# Reshaping a minibinder against an Alicyclobacillus YlbF family regulator

The target is a YlbF family regulator from Alicyclobacillus, and the sequence used here may be a single domain of the protein.

Target sequence: MNPYDKARELAQSIQSSEVARRLKDTKERIEQDSSTLAVLQEYRYREWELQTKLVDGQELTEAERESIDKLRNMVQSNPDIAVYLEAERQLTVMLMDIQDILSQTMDEFVFSHPGETDTAELD

The site runs across the target's helices and reaches toward its C-terminal tail, mixing hydrophobic side chains with acidic and basic ones. The binder is an 86-residue miniprotein with three helices.

Starting binder: MSEEEKAERAQERIIELSRELIELMERERDPLVLWLEAVRKGREVVRLLKKYGPDSLDVQASADFFRELFAEAMKKVAKLAEEAMQ

Here is the predicted structure of the unmutated complex.
Amino acid sequence: MNPYDKARELAQSIQSSEVARRLKDTKERIEQDSSTLAVLQEYRYREWELQTKLVDGQELTEAERESIDKLRNMVQSNPDIAVYLEAERQLTVMLMDIQDILSQTMDEFVFSHPGETDTAELD
Amino acid sequence: MSEEEKAERAQERIIELSRELIELMERERDPLVLWLEAVRKGREVVRLLKKYGPDSLDVQASADFFRELFAEAMKKVAKLAEEAMQ
């Protein structure tokens, strides 16, 4: 069994998935409507700014919260954007689950780091 | 605890995991350790995204930000692995 051939097959499976098809189809429709594209681009830019502030430990101002809430309402009310964002969420889950599957193979082949305590598995 | 309060805690946890991933990428030079630790953090993000993402745009947005950081971490894993082969 050749793992590189299996990896290529996996990539094809992802590309042919229903999630990938929905992403491609909605992306193409959004790109053909400049008003819709502009809304999505503004939402992504503002959301990235907001997440950067939150990760830095800052809080959003009332004005910033109101601005992002307005953009979220706009993106959720647009059918193509709403489908695109949901498909993107589903693809995120799929890709990260696949990475988890791959990482589990290393558990069988590596030793634990010296001194490492597996506290993340304690309840 | 209300469902809204649980989603807020989930978002806060995802933000913390993003902060931890940034720190990990800045300090870790071993591509295998970076990969495995990034995946462990991603496992928790996915768990929270599956549970709270459908009903919380805040959770989904924070998970999307983590995903972009995760993609950067995977590119750094590849770069570190290439450097180790030299």
């Amino acid at each position: 069994m050749n793992p590189y051939d299996k990896a290529r097959e996996l990539a094809q499976s992802i590309q042919s998935s229903e999630v990938a098809r929905r992403l491609k189809d909605t992306k193409e429709r959004i790109e053909q409507d400049s008003s819709t594209l502009a809304v999505l681009q503004e939402y992504r830019y503002r959301e990235w700014e907001l997440q950067t502030k939150l990760v830095d430990g800052q809080e959003l101002t009332e004005a910033e919260r109101e601005s992002i809430d307005k953009l979220r309402n706009m993106v959720q009310s647009n059918p193509d954007i709403a489908v695109y964002l949901e498909a993107e969420r589903q693809l995120t889950v799929m890709l990260m689950d696949i990475q988890d599957i791959l990482s589990q193979t290393m558990d069988e082949f590596v030793f634990s780091h010296p001194g490492e305590t597996d506290t993340a598995e304690l309840d | 605890m209300s469902e809204e309060e649980k989603a807020e805690r989930a978002q806060e946890r995802i933000i913390e995991l993003s902060r931890e991933l940034i720190e990990l990428m800045e300090r870790e030079r071993d591509p295998l350790v970076l990969w495995l630790e990034a995946v462990r953090k991603g496992r928790e993000v996915v768990r929270l995204l599956k549970k709270y993402g459908p009903d919380s745009l805040d959770v989904q947005a924070s998970a999307d930000f983590f995903r972009e950081l995760f993609a950067e971490a995977m590119k750094k894993v590849a770069k570190l692995a290439e450097e180790a082969m030299q």

All structures and outcomes here come from computation, and none has been measured. Each mutant is built on the best design so far, called the reference, and is compared with it.

## Helices 2 and 3 against the target's helices

The first mutant changes alanine 61 to histidine and ranks worse than the starting design. In helix 3, Ala61 rests against target Glu47. The histidine both packs against and hydrogen-bonds to target Tyr43, Glu47 and Arg72. These added contacts bring no benefit, perhaps because the ring is crowded or the polar groups must shed water to make them.

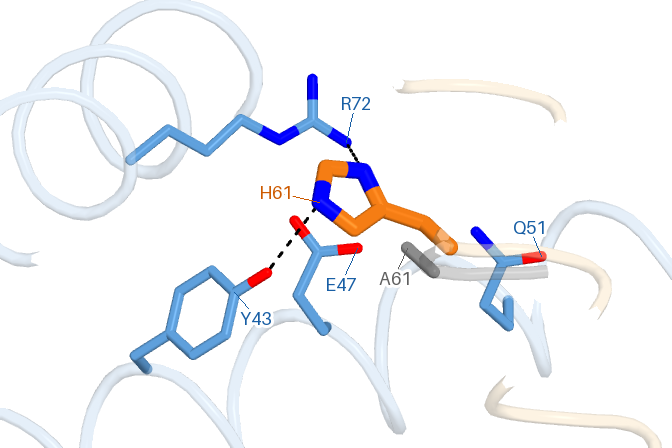
Alanine 61 to histidine beside target Tyr43, Glu47, Gln51 and Arg72, with the old side chain gray, the new one orange and target residues blue. The close-ups each come from a single predicted structure, whose polar contacts are dashed; the description keeps to bonds found in a majority of the models.

Arginine 40 to leucine with glycine 42 to asparagine, both in helix 2, ranks worse. Position 40 goes from grazing target Glu116 to grazing His113, and Asn42 presses on target Met96, which the glycine hardly reached. Binder Trp35 loses its hydrogen bond to target Gln99 and its contact with Leu102, while binder Leu32 leaves target Met106. The helix may be seated differently, though either replacement could be responsible.

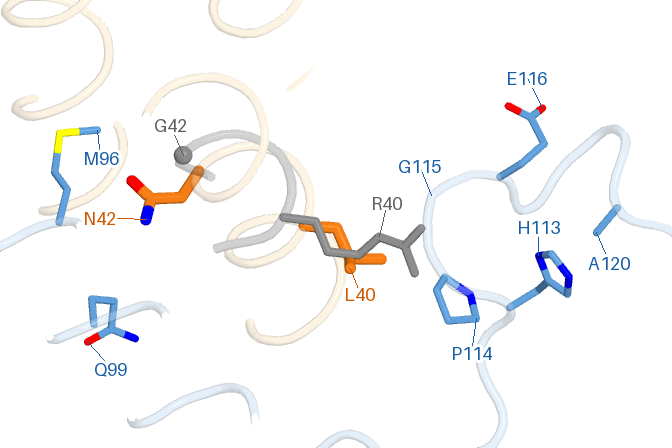
Arginine 40 to leucine and glycine 42 to asparagine, near target Met96, Gln99, His113 and Glu116.

With leucine 57 to serine, the design ranks better. Leu57, early in helix 3, lies against target Arg72 and Gln76, and the serine keeps only the Arg72 contact. A small polar group plausibly suits these polar neighbours better than a hydrophobic one. Binder Asp64 also trades its closeness to the like-charged target Glu88 for a salt bridge with Arg89. This mutant becomes the reference.

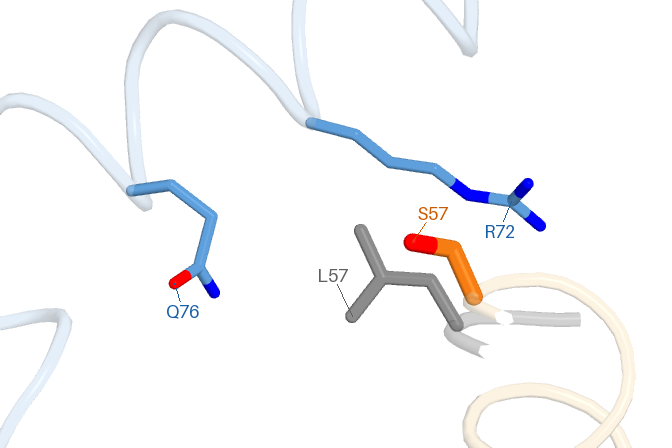
Leucine 57 to serine, with target Arg72 and Gln76.

Lysine 50 to arginine leaves the ranking about where it is. Either side chain reaches from helix 2 to form a salt bridge with target Asp97, so the chemistry hardly changes. The reference keeps its lysine.

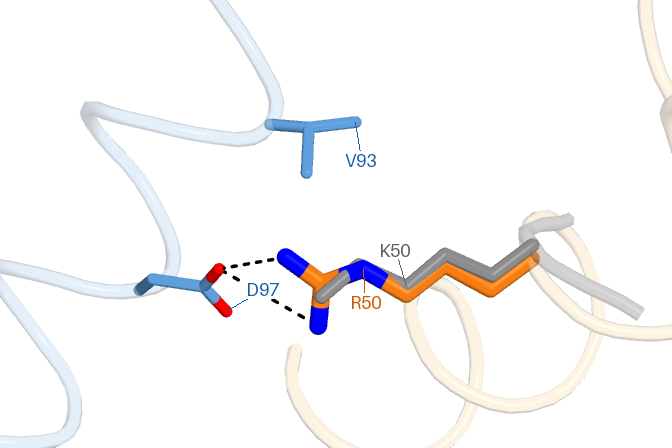
Lysine 50 to arginine, with target Val93 and Asp97.

Glutamate 28 to aspartate with lysine 50 to phenylalanine also ranks about the same. Position 28 is in a loop and makes no lasting contact with either acid. Phe50 gives up the bridge to target Asp97 and finds no new partner, while binder Ser57 gains a hydrogen bond to target Arg72. The bridge appears dispensable, unless another change offsets its loss.

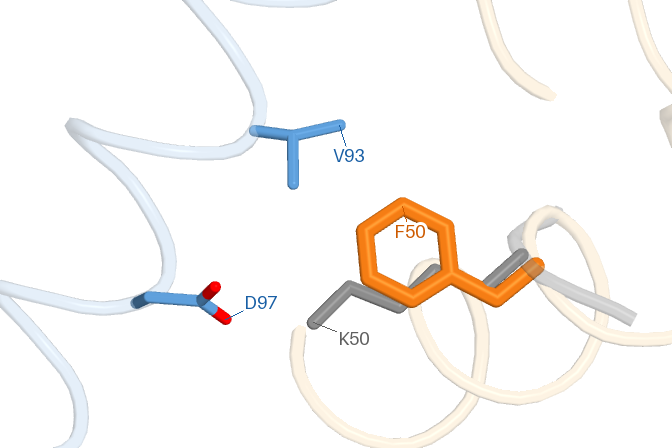
Lysine 50 to phenylalanine, with target Val93 and Asp97.

Tryptophan 35 to methionine with aspartate 58 to glutamate ranks far worse. In helix 2, Trp35 covers target Leu102, Ser103 and Met106 and hydrogen-bonds to Gln99. The flexible methionine holds none of these. In helix 3, Asp58 bridges target Arg65 and Arg72, whereas the longer glutamate keeps only Arg72 and comes close to the like-charged target Asp69. Both losses are plausible causes, and this mutant cannot separate them.

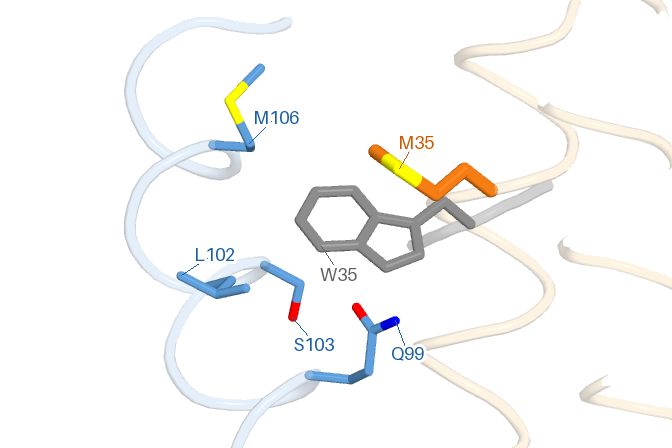
Tryptophan 35 to methionine, with target Gln99, Leu102, Ser103 and Met106.

## Helix 1 and the start of helix 2

Isoleucine 15 to valine makes no clear difference to the ranking. Both residues pack from helix 1 against target Leu54 and Val55, so the smaller branched side chain seems sufficient for this hydrophobic patch. The reference is unchanged.

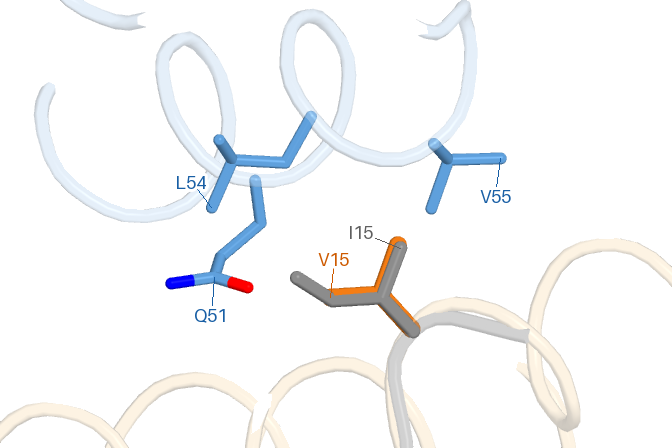
Isoleucine 15 to valine, with target Gln51, Leu54 and Val55.

Glutamine 11 to methionine with leucine 32 to phenylalanine ranks level with the reference. Gln11, in helix 1, only brushes target Gln51 and Leu54, and the methionine has no steady partner. Phe32 meets target Met106 and Val110 just as the leucine does, so the larger ring reaches nothing new. Elsewhere, binder Arg40 gains a bridge to target Glu116, and binder Ser62 loses its hydrogen bond to target Gln51.

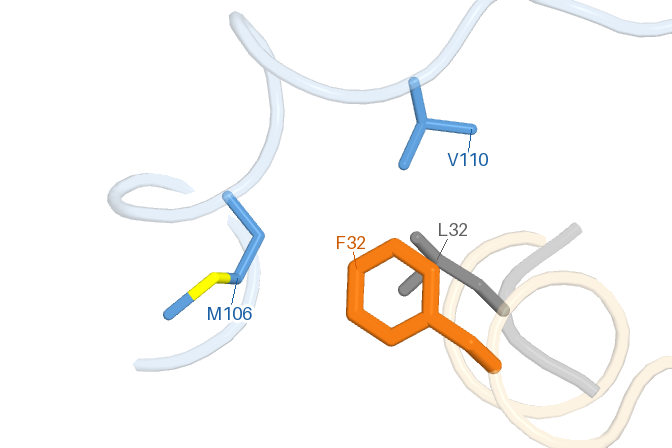
Leucine 32 to phenylalanine, with target Met106 and Val110.

## Along helix 3 and across to its neighbours

For phenylalanine 66 to tryptophan, the ranking is essentially unchanged. Phe66 packs from helix 3 against target Met96, and the tryptophan makes no steady contact. Other binder residues also cover Met96, which may be why the loss matters little.

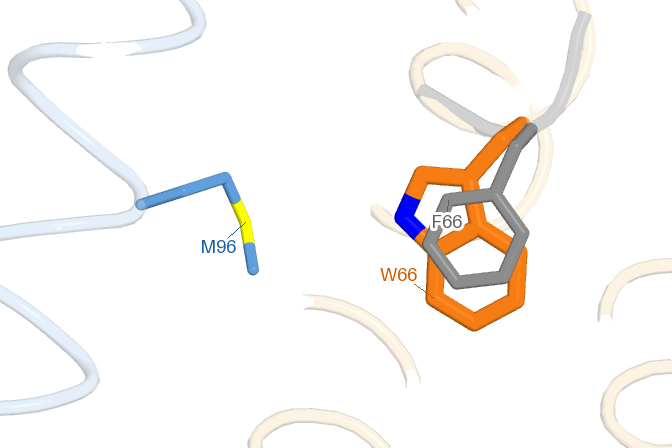
Phenylalanine 66 to tryptophan, with target Met96.

Leucine 36 to phenylalanine with alanine 61 to glycine ranks worse. In helix 2, the phenylalanine keeps the leucine's contact with target Val110 but swaps Ser103 for His113. Gly61 lacks the methyl group that rests on target Glu47, and glycine also tends to destabilize helices. That could explain the decline, although Phe36 may share in it.

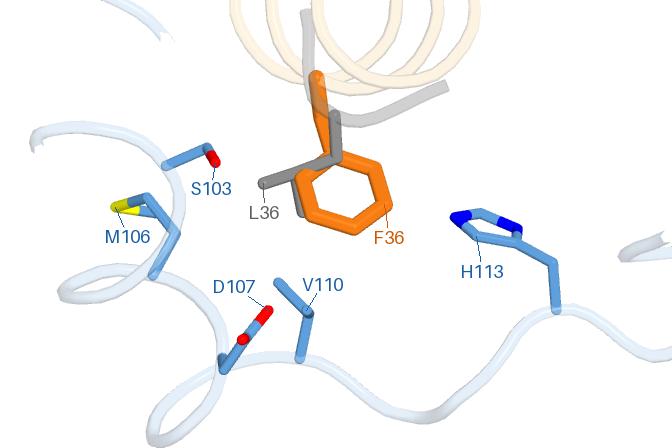
Leucine 36 to phenylalanine, with target Ser103, Met106, Val110 and His113.

Aspartate 64 to serine with methionine 74 to leucine, both in helix 3, ranks about the same. The serine drops the salt bridge to target Arg89, and position 74 only skims target Gln99 with either residue. This bridge seems to count for little, so it is a doubtful explanation for the earlier gain with Ser57.

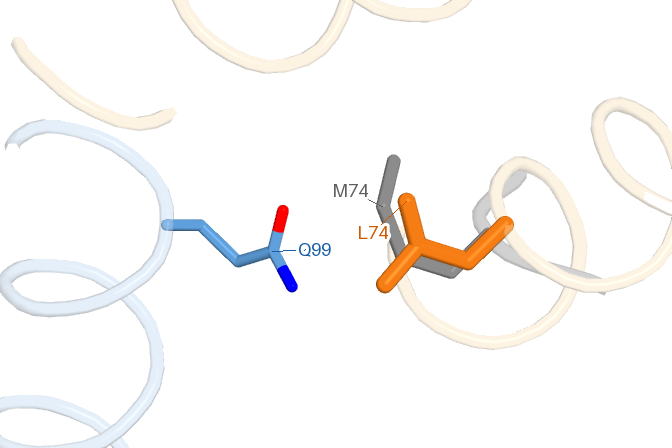
Methionine 74 to leucine, with target Gln99.

Lysine 76 to tyrosine leaves the ranking much as it was. Neither side chain at this helix 3 position holds a contact with the target, which fits the lack of effect.

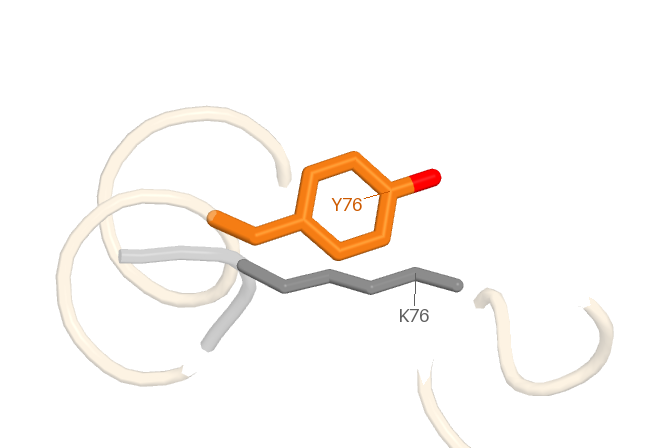
Lysine 76 to tyrosine, with no target residue near enough to draw.

Phenylalanine 65 to tyrosine with glutamate 68 to arginine ranks on a par with the reference. Tyr65 retains the ring's packing against target Trp48, Gln51, Thr52 and Val55 and adds a hydrogen bond to Thr52. Arg68 still lies on target Trp48 but brings positive charge near Arg44, and binder Asp64 loses its bridge to target Arg89. These effects may cancel, or each may be small.

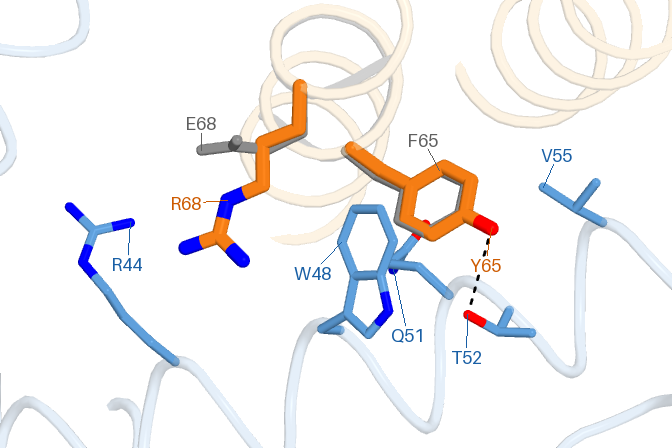
Phenylalanine 65 to tyrosine and glutamate 68 to arginine, with target Arg44, Trp48, Gln51, Thr52 and Val55.

The mutant carrying glutamine 11 to arginine and alanine 61 to valine ranks far worse. Arg11 only grazes target Leu54. Val61 packs against target Gln51 as well as Glu47, and binder Ser57 loses its contact with target Arg72. The branched valine may be too bulky here, and it favors helices less than alanine does. Arg11 cannot be cleared, but every mutant that replaces Ala61 ranks worse, suggesting a close fit around its methyl group.

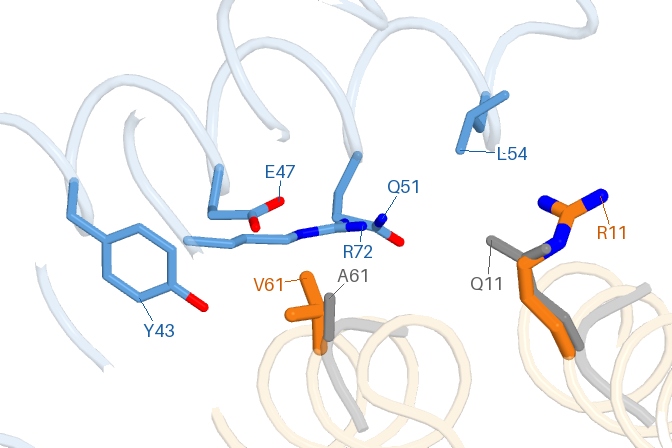
Alanine 61 to valine and glutamine 11 to arginine, with target Tyr43, Glu47, Gln51, Leu54 and Arg72.

Glutamine 60 to isoleucine with arginine 67 to methionine ranks better. Ile60 packs against target Arg89, as the glutamine does. Arg67 has a salt bridge to target Glu88 and a hydrogen bond to Thr92, but sits near the like-charged target Arg44. Met67 gives up all of these polar interactions and packs against target Thr92 and Met96, while binder Phe66 loses its Met96 contact. Less repulsion and more hydrophobic packing could account for the gain, but neither replacement is tested alone. Both enter the reference.

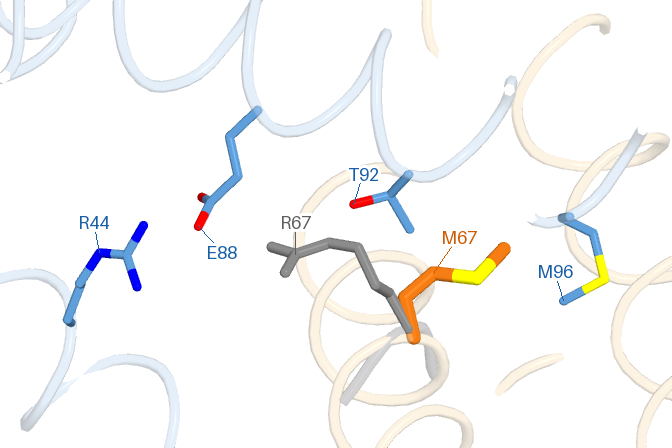
Arginine 67 to methionine, with target Arg44, Glu88, Thr92 and Met96.

## The target's tail and the edges of the site

Glutamate 37 to arginine with phenylalanine 70 to tyrosine ranks better than the updated reference. Glu37, in helix 2, lies near Glu116 in the target's acidic tail. The arginine removes that like-charge pairing and hydrogen-bonds to the backbone of target Pro114. Tyr70, in helix 3, stays on target Met96 but no longer meets Gln99. Binder Phe66 regains target Met96, and binder Ser57 now hydrogen-bonds to target Arg72. Relief of repulsion is a reasonable explanation, though Tyr70 may contribute. Both replacements are carried forward.

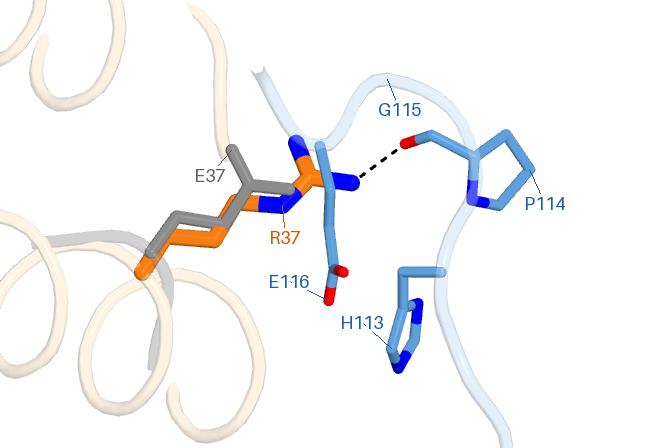
Glutamate 37 to arginine, with target His113, Pro114, Gly115 and Glu116.

Leucine 49 to tyrosine with serine 57 to threonine ranks about the same, and neither is kept. Tyr49, in helix 2, adds target Val93 to the leucine's contact with Arg89. Thr57 preserves the hydrogen bond to target Arg72, consistent with a small polar residue suiting that spot. Binder Met67 moves from target Met96 to Val93, and binder Arg40 loses a bridge to target Glu116, so contacts shift without a net benefit.

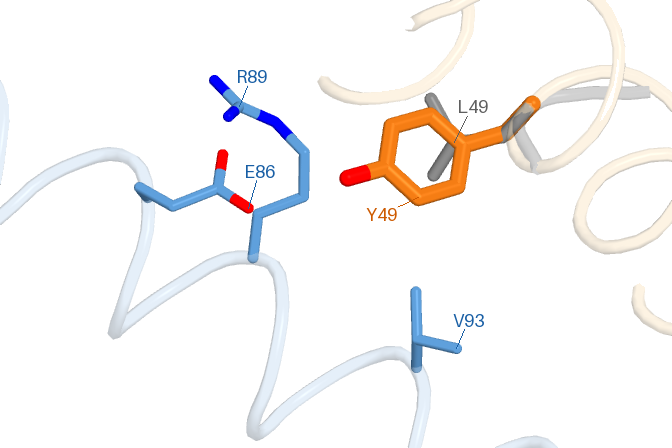
Leucine 49 to tyrosine, with target Glu86, Arg89 and Val93.

Lysine 6 to arginine with arginine 37 to methionine brings no real change in ranking. Lys6, in helix 1, scarcely reaches target Asp123, and the arginine has no lasting contact. Met37 exchanges the backbone hydrogen bond to target Pro114 for packing against His113. Since a neutral residue does about as well here, any benefit at position 37 probably comes more from removing the glutamate than from adding positive charge.

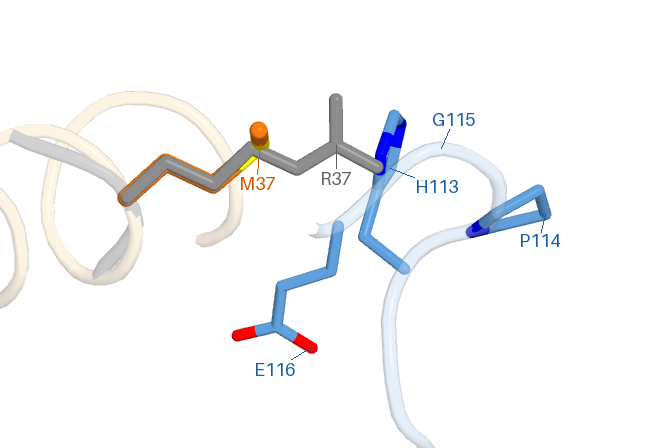
Arginine 37 to methionine, with target His113, Pro114, Gly115 and Glu116.

## What the target wants from a binder

The best design carries Arg37, Ser57, Ile60, Met67 and Tyr70. It ranks far better than the starting design, and its interface is predicted with confidence.

Final binder: MSEEEKAERAQERIIELSRELIELMERERDPLVLWLRAVRKGREVVRLLKKYGPDSSDVIASADFFMELYAEAMKKVAKLAEEAMQ

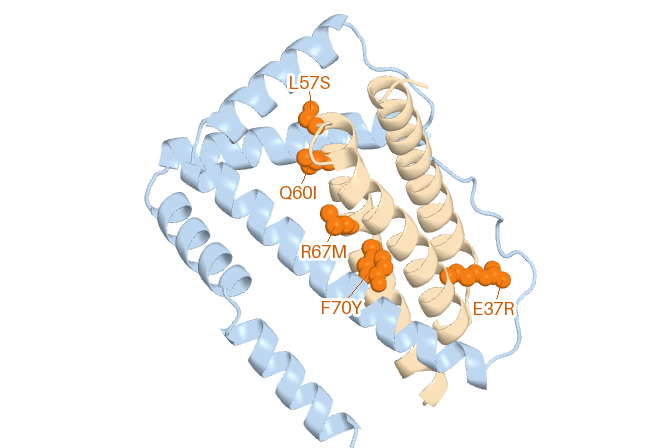
The whole final complex, with the target pale blue, the binder pale orange and side chains that differ from the start as orange spheres.

The predictions favor a broad hydrophobic interface built mainly from helices 2 and 3. Binder Trp35 covers target Leu102, Ser103 and Met106, and an aromatic ring at binder position 65 lies against target Trp48, Thr52 and Val55. Binder Val46, Phe66, Met67 and Tyr70 gather around target Met96, while a branched hydrophobic residue at binder position 15 meets target Leu54 and Val55.

Near target Glu47, Arg65 and Arg72, they favor short side chains on the binder: alanine at 61, serine or threonine at 57, and aspartate at 58. Hydrophobic residues at binder positions 60 and 67 are favored as a pair, as is a non-acidic residue at 37 alongside Tyr70. The salt bridges from binder positions 50 and 64 appear optional.

The predictions argue against enlarging or shrinking Ala61, placing leucine at 57, replacing Trp35 and Asp58 together, or combining Leu40 with Asn42. An acid facing the target's acidic tail is probably also best avoided. Extra contacts alone do not promise stronger predicted binding, as the histidine at position 61 shows.